# A nanobody against an archaeal DUF59 protein

The starting design is a nanobody that rests its CDR3 loop against a helix and a neighboring strand of an archaeal DUF59 domain-containing protein, with CDR1 alongside.

Target sequence: MSTRSYAKLQRQVAEVFANWQDPHGRGSLNENGDLKGIEISESGQIRMAINPAHPHCPCCLIDFRDLRTTLLKNKRINSVEINIIGIPANNRWANAINE

Starting nanobody: EVQLQASGGGLVQAGGSLRLSCAASGRISGIGATAWFRQAPGKEREFVTAIGTSDGRTSYTDSVKGRFTISRDNAKNTVYLEMNSLKPEDTAVYYCATGLNFFLDSVPSERNYVYWGQGTQVTVSS

Folding the sequences together gives this model.
Amino acid sequence: MSTRSYAKLQRQVAEVFANWQDPHGRGSLNENGDLKGIEISESGQIRMAINPAHPHCPCCLIDFRDLRTTLLKNKRINSVEINIIGIPANNRWANAINE
Amino acid sequence: EVQLQASGGGLVQAGGSLRLSCAASGRISGIGATAWFRQAPGKEREFVTAIGTSDGRTSYTDSVKGRFTISRDNAKNTVYLEMNSLKPEDTAVYYCATGLNFFLDSVPSERNYVYWGQGTQVTVSS
């Protein structure tokens, strides 16, 4: 995509994160430290690494799946992959989120 | 919204030191990277250094390795650039910037940074 469209996409994603409140009241994704890495490609592919603060909480799993679904509403976003790190059940979480 | 304020520039003699500060208003902790870029008169803006917001990993352009140190104070929401052994070639306007993408070893591109400070002038006399 163009330089202007790519900058706009990045700002739009940043706004989603700034407003994405943690289910346990730990602030937004900008603040709570769960998001460990992100790649936003110029082709609209998003790859994220998340270390959940509550590795046994189903509400957090659902919250990350809702985040992925919300990001995919943006027409410039073609794919979202959320990789879970730093917990024993990370593969099971990733499979449930990325369905 | 994130607003960045770069400060700490000035005039120093070659071999001298300066510390630049990049203070953020709004919340940028836990996301992406913060970087310093610089633009010398008549040149394109170039990457200097970056620090990962969450993991603290650093990256430096070759010409500043061993002389410049980037660091972050999460309590003050501020990133610092310690510049030692300054050379006339370091004369530039220094800009701080933040972005969501962070590939510390491979993030020299301005396209990965979406919030920019106004810049602070660094002048190194011979």

All structures and binding effects here are computed, not measured. Numbering is sequential along each chain, not an antibody scheme. Mutations are always in the binder and are made on the baseline, the best design so far.

## CDR1 and the center of CDR3

Problem. S29 in CDR1 grazes target N30. Would S29N likely compromise the binder's hold?

Solution. Unlikely; the predicted hold stays about the same. Asparagine packs and hydrogen-bonds with target N30, but binder N101 stops packing on target I40. The baseline stays.

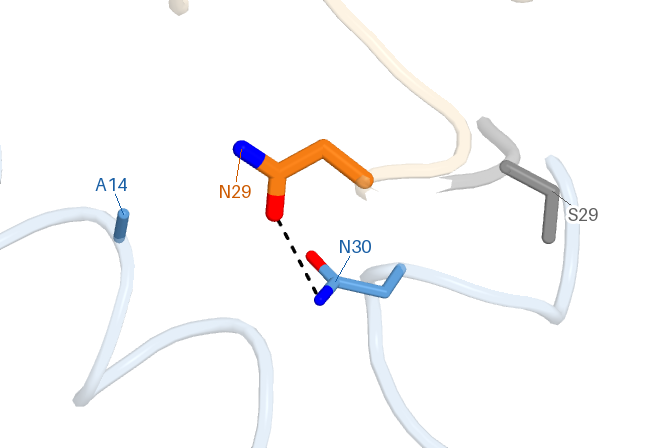
S29N near target A14 and N30, old binder overlaid on the new pose, with the old side chain gray, the new orange and target residues blue. Here and below, any dashes link polar atoms that lie close in one sampled model; the text goes by what most predictions agree on, which may be fewer bonds.

Problem. N101 in CDR3 hydrogen-bonds to target Y6 and the I40 backbone. True or false: N101Y changes predicted binding very little.

Solution. False; it deteriorates, and no reliable pose emerges. An aromatic ring may be too bulky here. N101 stays.

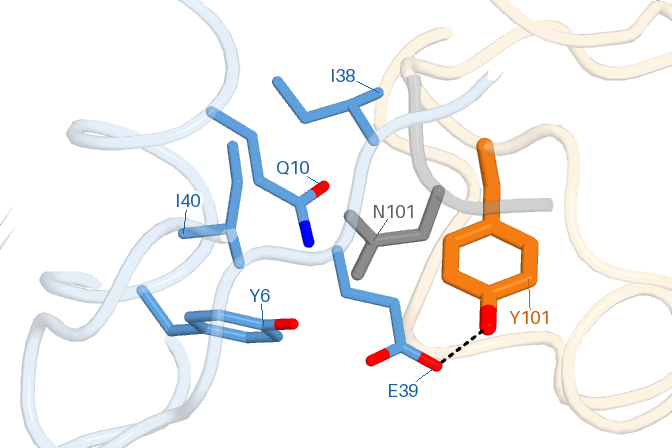
N101Y with target Y6, I38 and I40.

Problem. F102 in CDR3 lies against target G37. Is the F102W variant a weaker or stronger partner?

Solution. Stronger, the prediction suggests, and it becomes the baseline. W102 forms a backbone-to-backbone hydrogen bond with target I38, so the larger ring may help settle the loop along the strand. Binder R27 trades its salt bridge with target E31 for a hydrogen bond to N19.

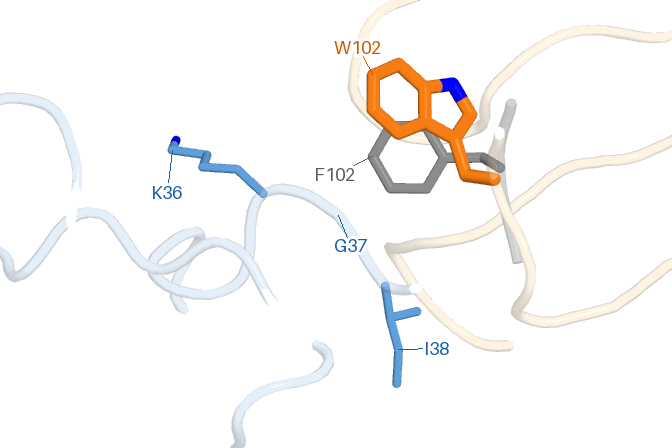
F102W with target K36, G37 and I38.

## The flanks of the interface

Problem. Binder R27 contacts target A18 and N19, while V114 in CDR3 packs against target A7, Q10 and R11. Would R27L+V114T likely compromise the hold?

Solution. Yes, the predicted hold loosens. L27 makes a backbone hydrogen bond to target N30. T114 hydrogen-bonds to target Q10 but leaves R11, and binder R111 stops packing on target T3 and Y6. The new bonds may not repay the lost packing. Neither mutation is kept.

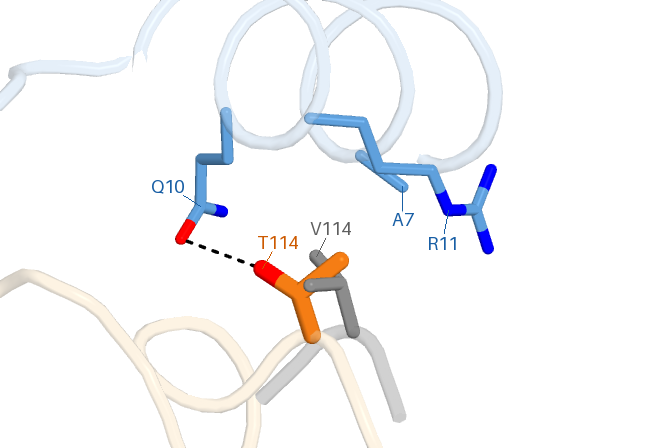
V114T with target A7, Q10 and R11.

Problem. Binder I28 and G30 brush target N30, G99 has no steady contact, and W102 pairs with the target I38 backbone. True or false: I28T+G30S+G99A+W102Y changes predicted binding very little.

Solution. False; it deteriorates. Without a dependable pose, no single cause can be identified. The baseline stands.

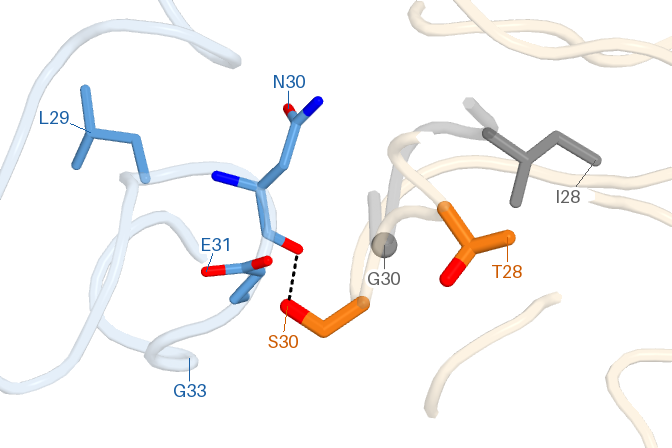
G30S and I28T with target N30 and E31.

Problem. Binder L100 packs against target V13, A14 and F17, N101 bonds to target Y6 and I40, F103 touches target E39, and R111 salt-bridges target E42. Is L100V+N101F+F103N+R111T a weaker or stronger partner?

Solution. Much weaker in the prediction, with no trustworthy pose, so it is dropped. Disturbing nonpolar packing, hydrogen bonds and a charge pair together probably leaves too little support.

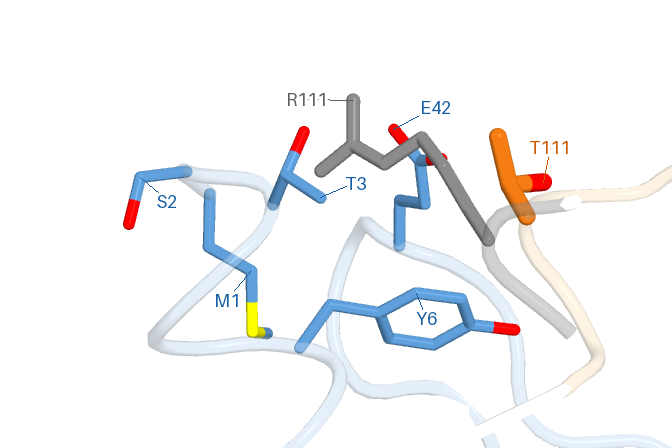
R111T with target T3, Y6 and E42.

## CDR3 along the target strand

Problem. D105 in CDR3 has no lasting target contact. Would D105S likely compromise the hold?

Solution. Unlikely; the computed hold is about the same. Serine only skims target E39, suggesting a peripheral position. D105 stays.

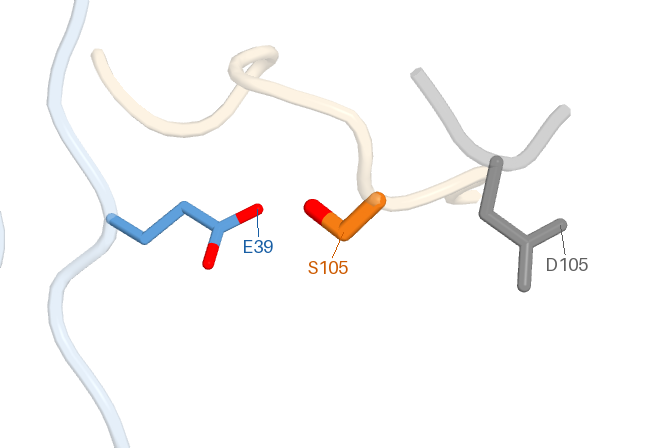
D105S with target E39.

Problem. Binder G30 grazes target N30, N101 bonds to target Y6 and I40, and L104 and S109 lack steady contacts. True or false: G30T+N101P+L104E+S109R changes predicted binding very little.

Solution. False; it improves, and all four carry forward. P101 packs against target L35 and pairs backbones with I38. T30 makes a backbone hydrogen bond to target N30, R109 brushes target E39, and E104 stays free. Binder F103 reaches target R47, while binder I31 leaves target F17 and L35. Proline may stiffen the loop in a useful shape, though its share is not isolated.

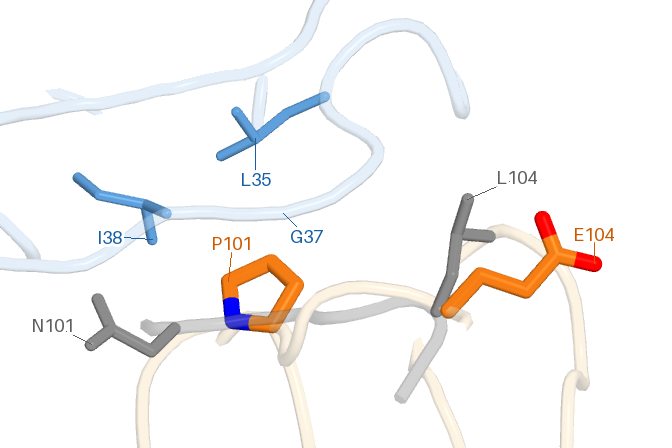
N101P and L104E with target L35, G37 and I38, old binder overlaid on the new pose.

Problem. Binder T30 bonds to target N30, and S54 in CDR2 touches target E31. L100 packs against target A14, F17 and I38, and F103 covers target G37, I38, E39, R47 and M48. Is T30S+S54N+L100I+F103L a weaker or stronger partner?

Solution. Far weaker, as modelled, with no reliable pose, and it is discarded. Isoleucine branches nearer the backbone than leucine, and leucine lacks phenylalanine's flat face, so these mild-looking swaps may spoil the fit.

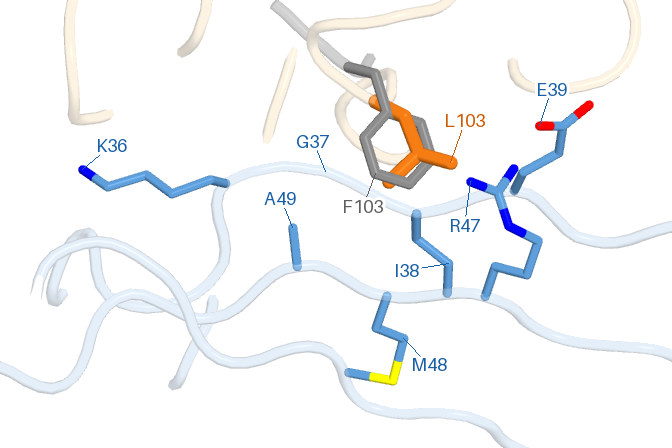
F103L with target G37, I38, E39 and R47.

Problem. D55 in CDR2 grazes target K36. Binder F103 covers the target strands, R111 pairs with target E42, and V114 rests on target Q10 and R11. Would D55Y+F103K+R111V+V114T likely compromise the hold?

Solution. Yes, severely in the prediction, and no convincing pose remains. Losing both an aromatic ring and a salt bridge is a plausible cause. The baseline stays.

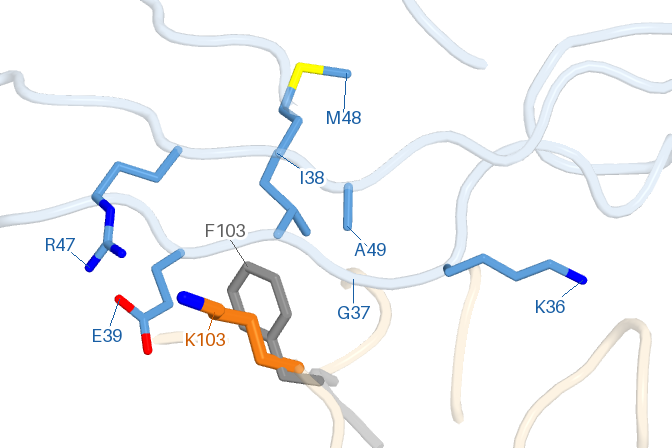
F103K with target I38, E39, R47 and M48.

## The nonpolar patch and its neighbors

Problem. Binder L100 sits against target A14, F17 and I38, and F103 against the strands. True or false: L100Q+F103M changes predicted binding very little.

Solution. False; it deteriorates sharply, leaving the pose uncertain. Polar glutamine probably suits the nonpolar patch poorly, and flexible methionine may not substitute for a ring. Neither is kept.

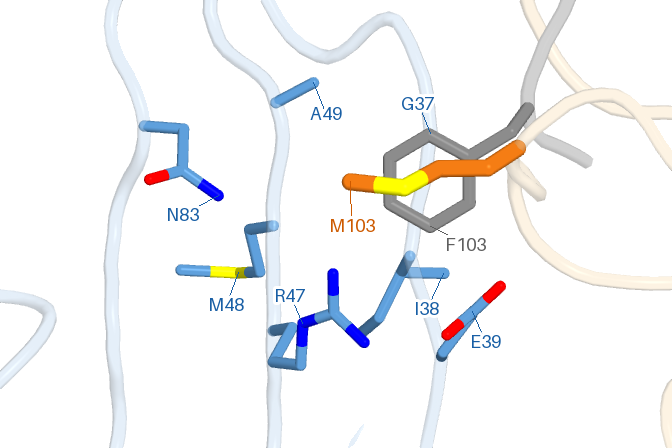
F103M with target G37, E39, R47 and M48.

Problem. Binder I31 only skims target A14 and N30, whereas L100 packs into that patch. Is I31V+L100A a weaker or stronger partner?

Solution. Much weaker, by prediction, without a dependable pose, so the baseline stands. Alanine probably leaves the patch underfilled, though I31V may contribute.

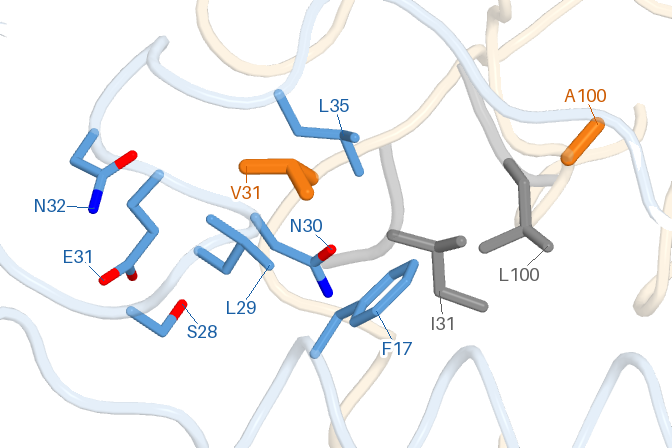
L100A and I31V with target F17, N30 and L35, the variant overlaid on the earlier pose.

Problem. I28 in CDR1 packs against target E15 and A18, while binder P101 contacts target L35 and the I38 backbone. Would I28R+P101S likely compromise the hold?

Solution. Yes, the predicted hold loosens greatly, and both are dropped. The pose shifts: R28 makes a backbone hydrogen bond to target N30, S101 bonds to the target I38 backbone, and binder L100 loses its packing there. Losing proline's rigidity and packing may outweigh the new bonds.

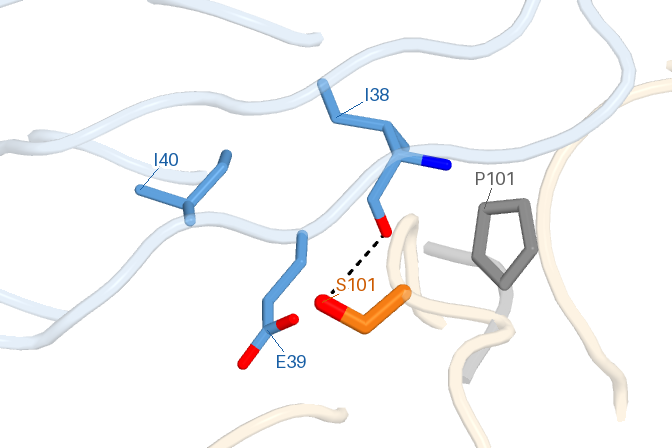
P101S with target I38, E39 and I40, old binder overlaid on the new pose.

## The strand surface and the helix

Problem. Binder F103 covers target G37, I38, E39, R47 and M48. True or false: F103W changes predicted binding very little.

Solution. False; it deteriorates, so F103 stays. Tryptophan keeps those contacts and adds target A49. The contacts do not explain the loss; perhaps the larger ring fits less comfortably.

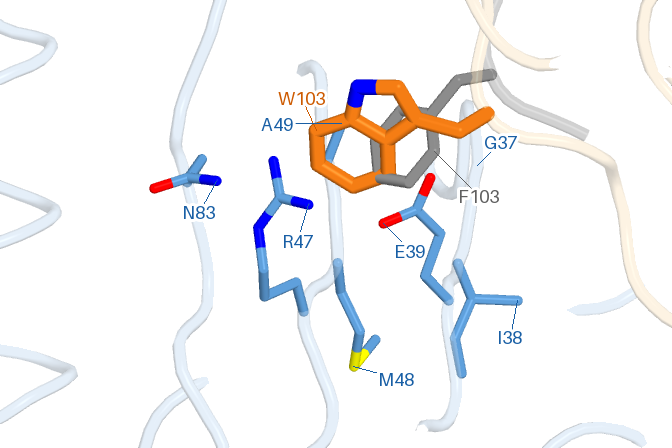
F103W with target E39, R47, M48 and A49.

Problem. Binder I28 lies against target E15 and A18. Is the I28T variant a weaker or stronger partner?

Solution. Far stronger, the prediction indicates, and it becomes the baseline. T28 has no steady contact, but binder T30 now packs against target A14 and E15, and S29 takes over the backbone hydrogen bond to target N30. The smaller residue may let CDR1 settle better. I28T also appeared in an earlier losing combination, so a group's result need not describe each member.

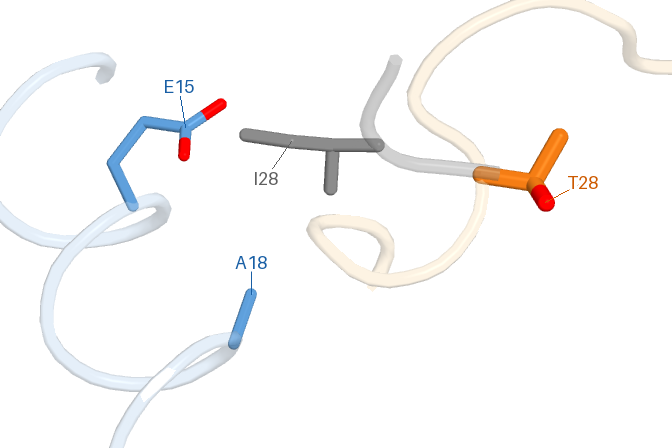
I28T with target E15 and A18.

Problem. P108 in CDR3 has no steady contact, and V114 packs against target Q10 and R11. Would P108R+V114I likely compromise the hold?

Solution. Unlikely; the predicted hold tightens, and both are kept. R108 stays free and I114 keeps valine's partners. Binder L100 gains packing on target Q10, and P101 on target F17 and I38, though binder R109 loses a salt bridge to target E39. A subtle reseating of CDR3 may be responsible, with neither mutation isolated.

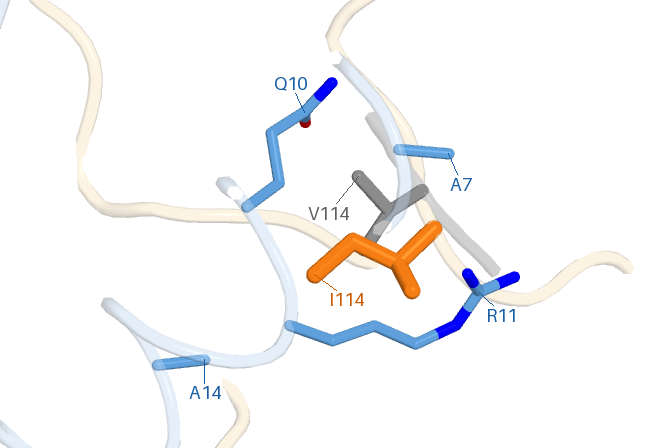
V114I with target Q10 and R11.

## What the target favors

The best design carries I28T+G30T+N101P+F102W+L104E+P108R+S109R+V114I. Its interface is modelled confidently, and its predicted binding is far better than the start's.

Final nanobody: EVQLQASGGGLVQAGGSLRLSCAASGRTSTIGATAWFRQAPGKEREFVTAIGTSDGRTSYTDSVKGRFTISRDNAKNTVYLEMNSLKPEDTAVYYCATGLPWFEDSVRRERNYIYWGQGTQVTVSS

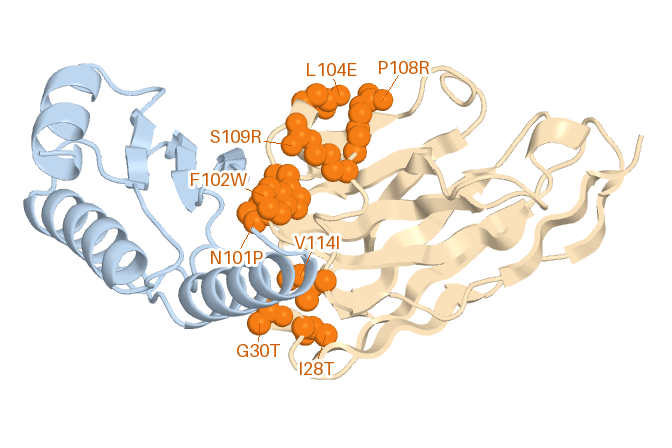
The final complex, target pale blue and binder pale orange, with side chains that differ from the start as orange spheres.

The predictions favor a CDR3 core with leucine at 100 against target V13, A14, F17 and I38, and proline at 101 against target F17, L35 and I38. Tryptophan at 102 lies along target I38 to I40, and phenylalanine at 103 spans the strands, with backbone hydrogen bonds securing the loop to target I38.

Around that core, they favor arginine at binder 111 for target E42 and a nonpolar residue at 114 for target Q10 and R11. In CDR1, a small threonine at 28 accompanies T30 packing on the target helix, and R27 ends up paired with target E15.

They disfavor tyrosine at 101 and tryptophan at 103. Replacing L100 or R111, shrinking F103, or putting threonine at 114 also fares poorly, though only tested in combinations. Extra contacts alone do not guarantee better predicted binding.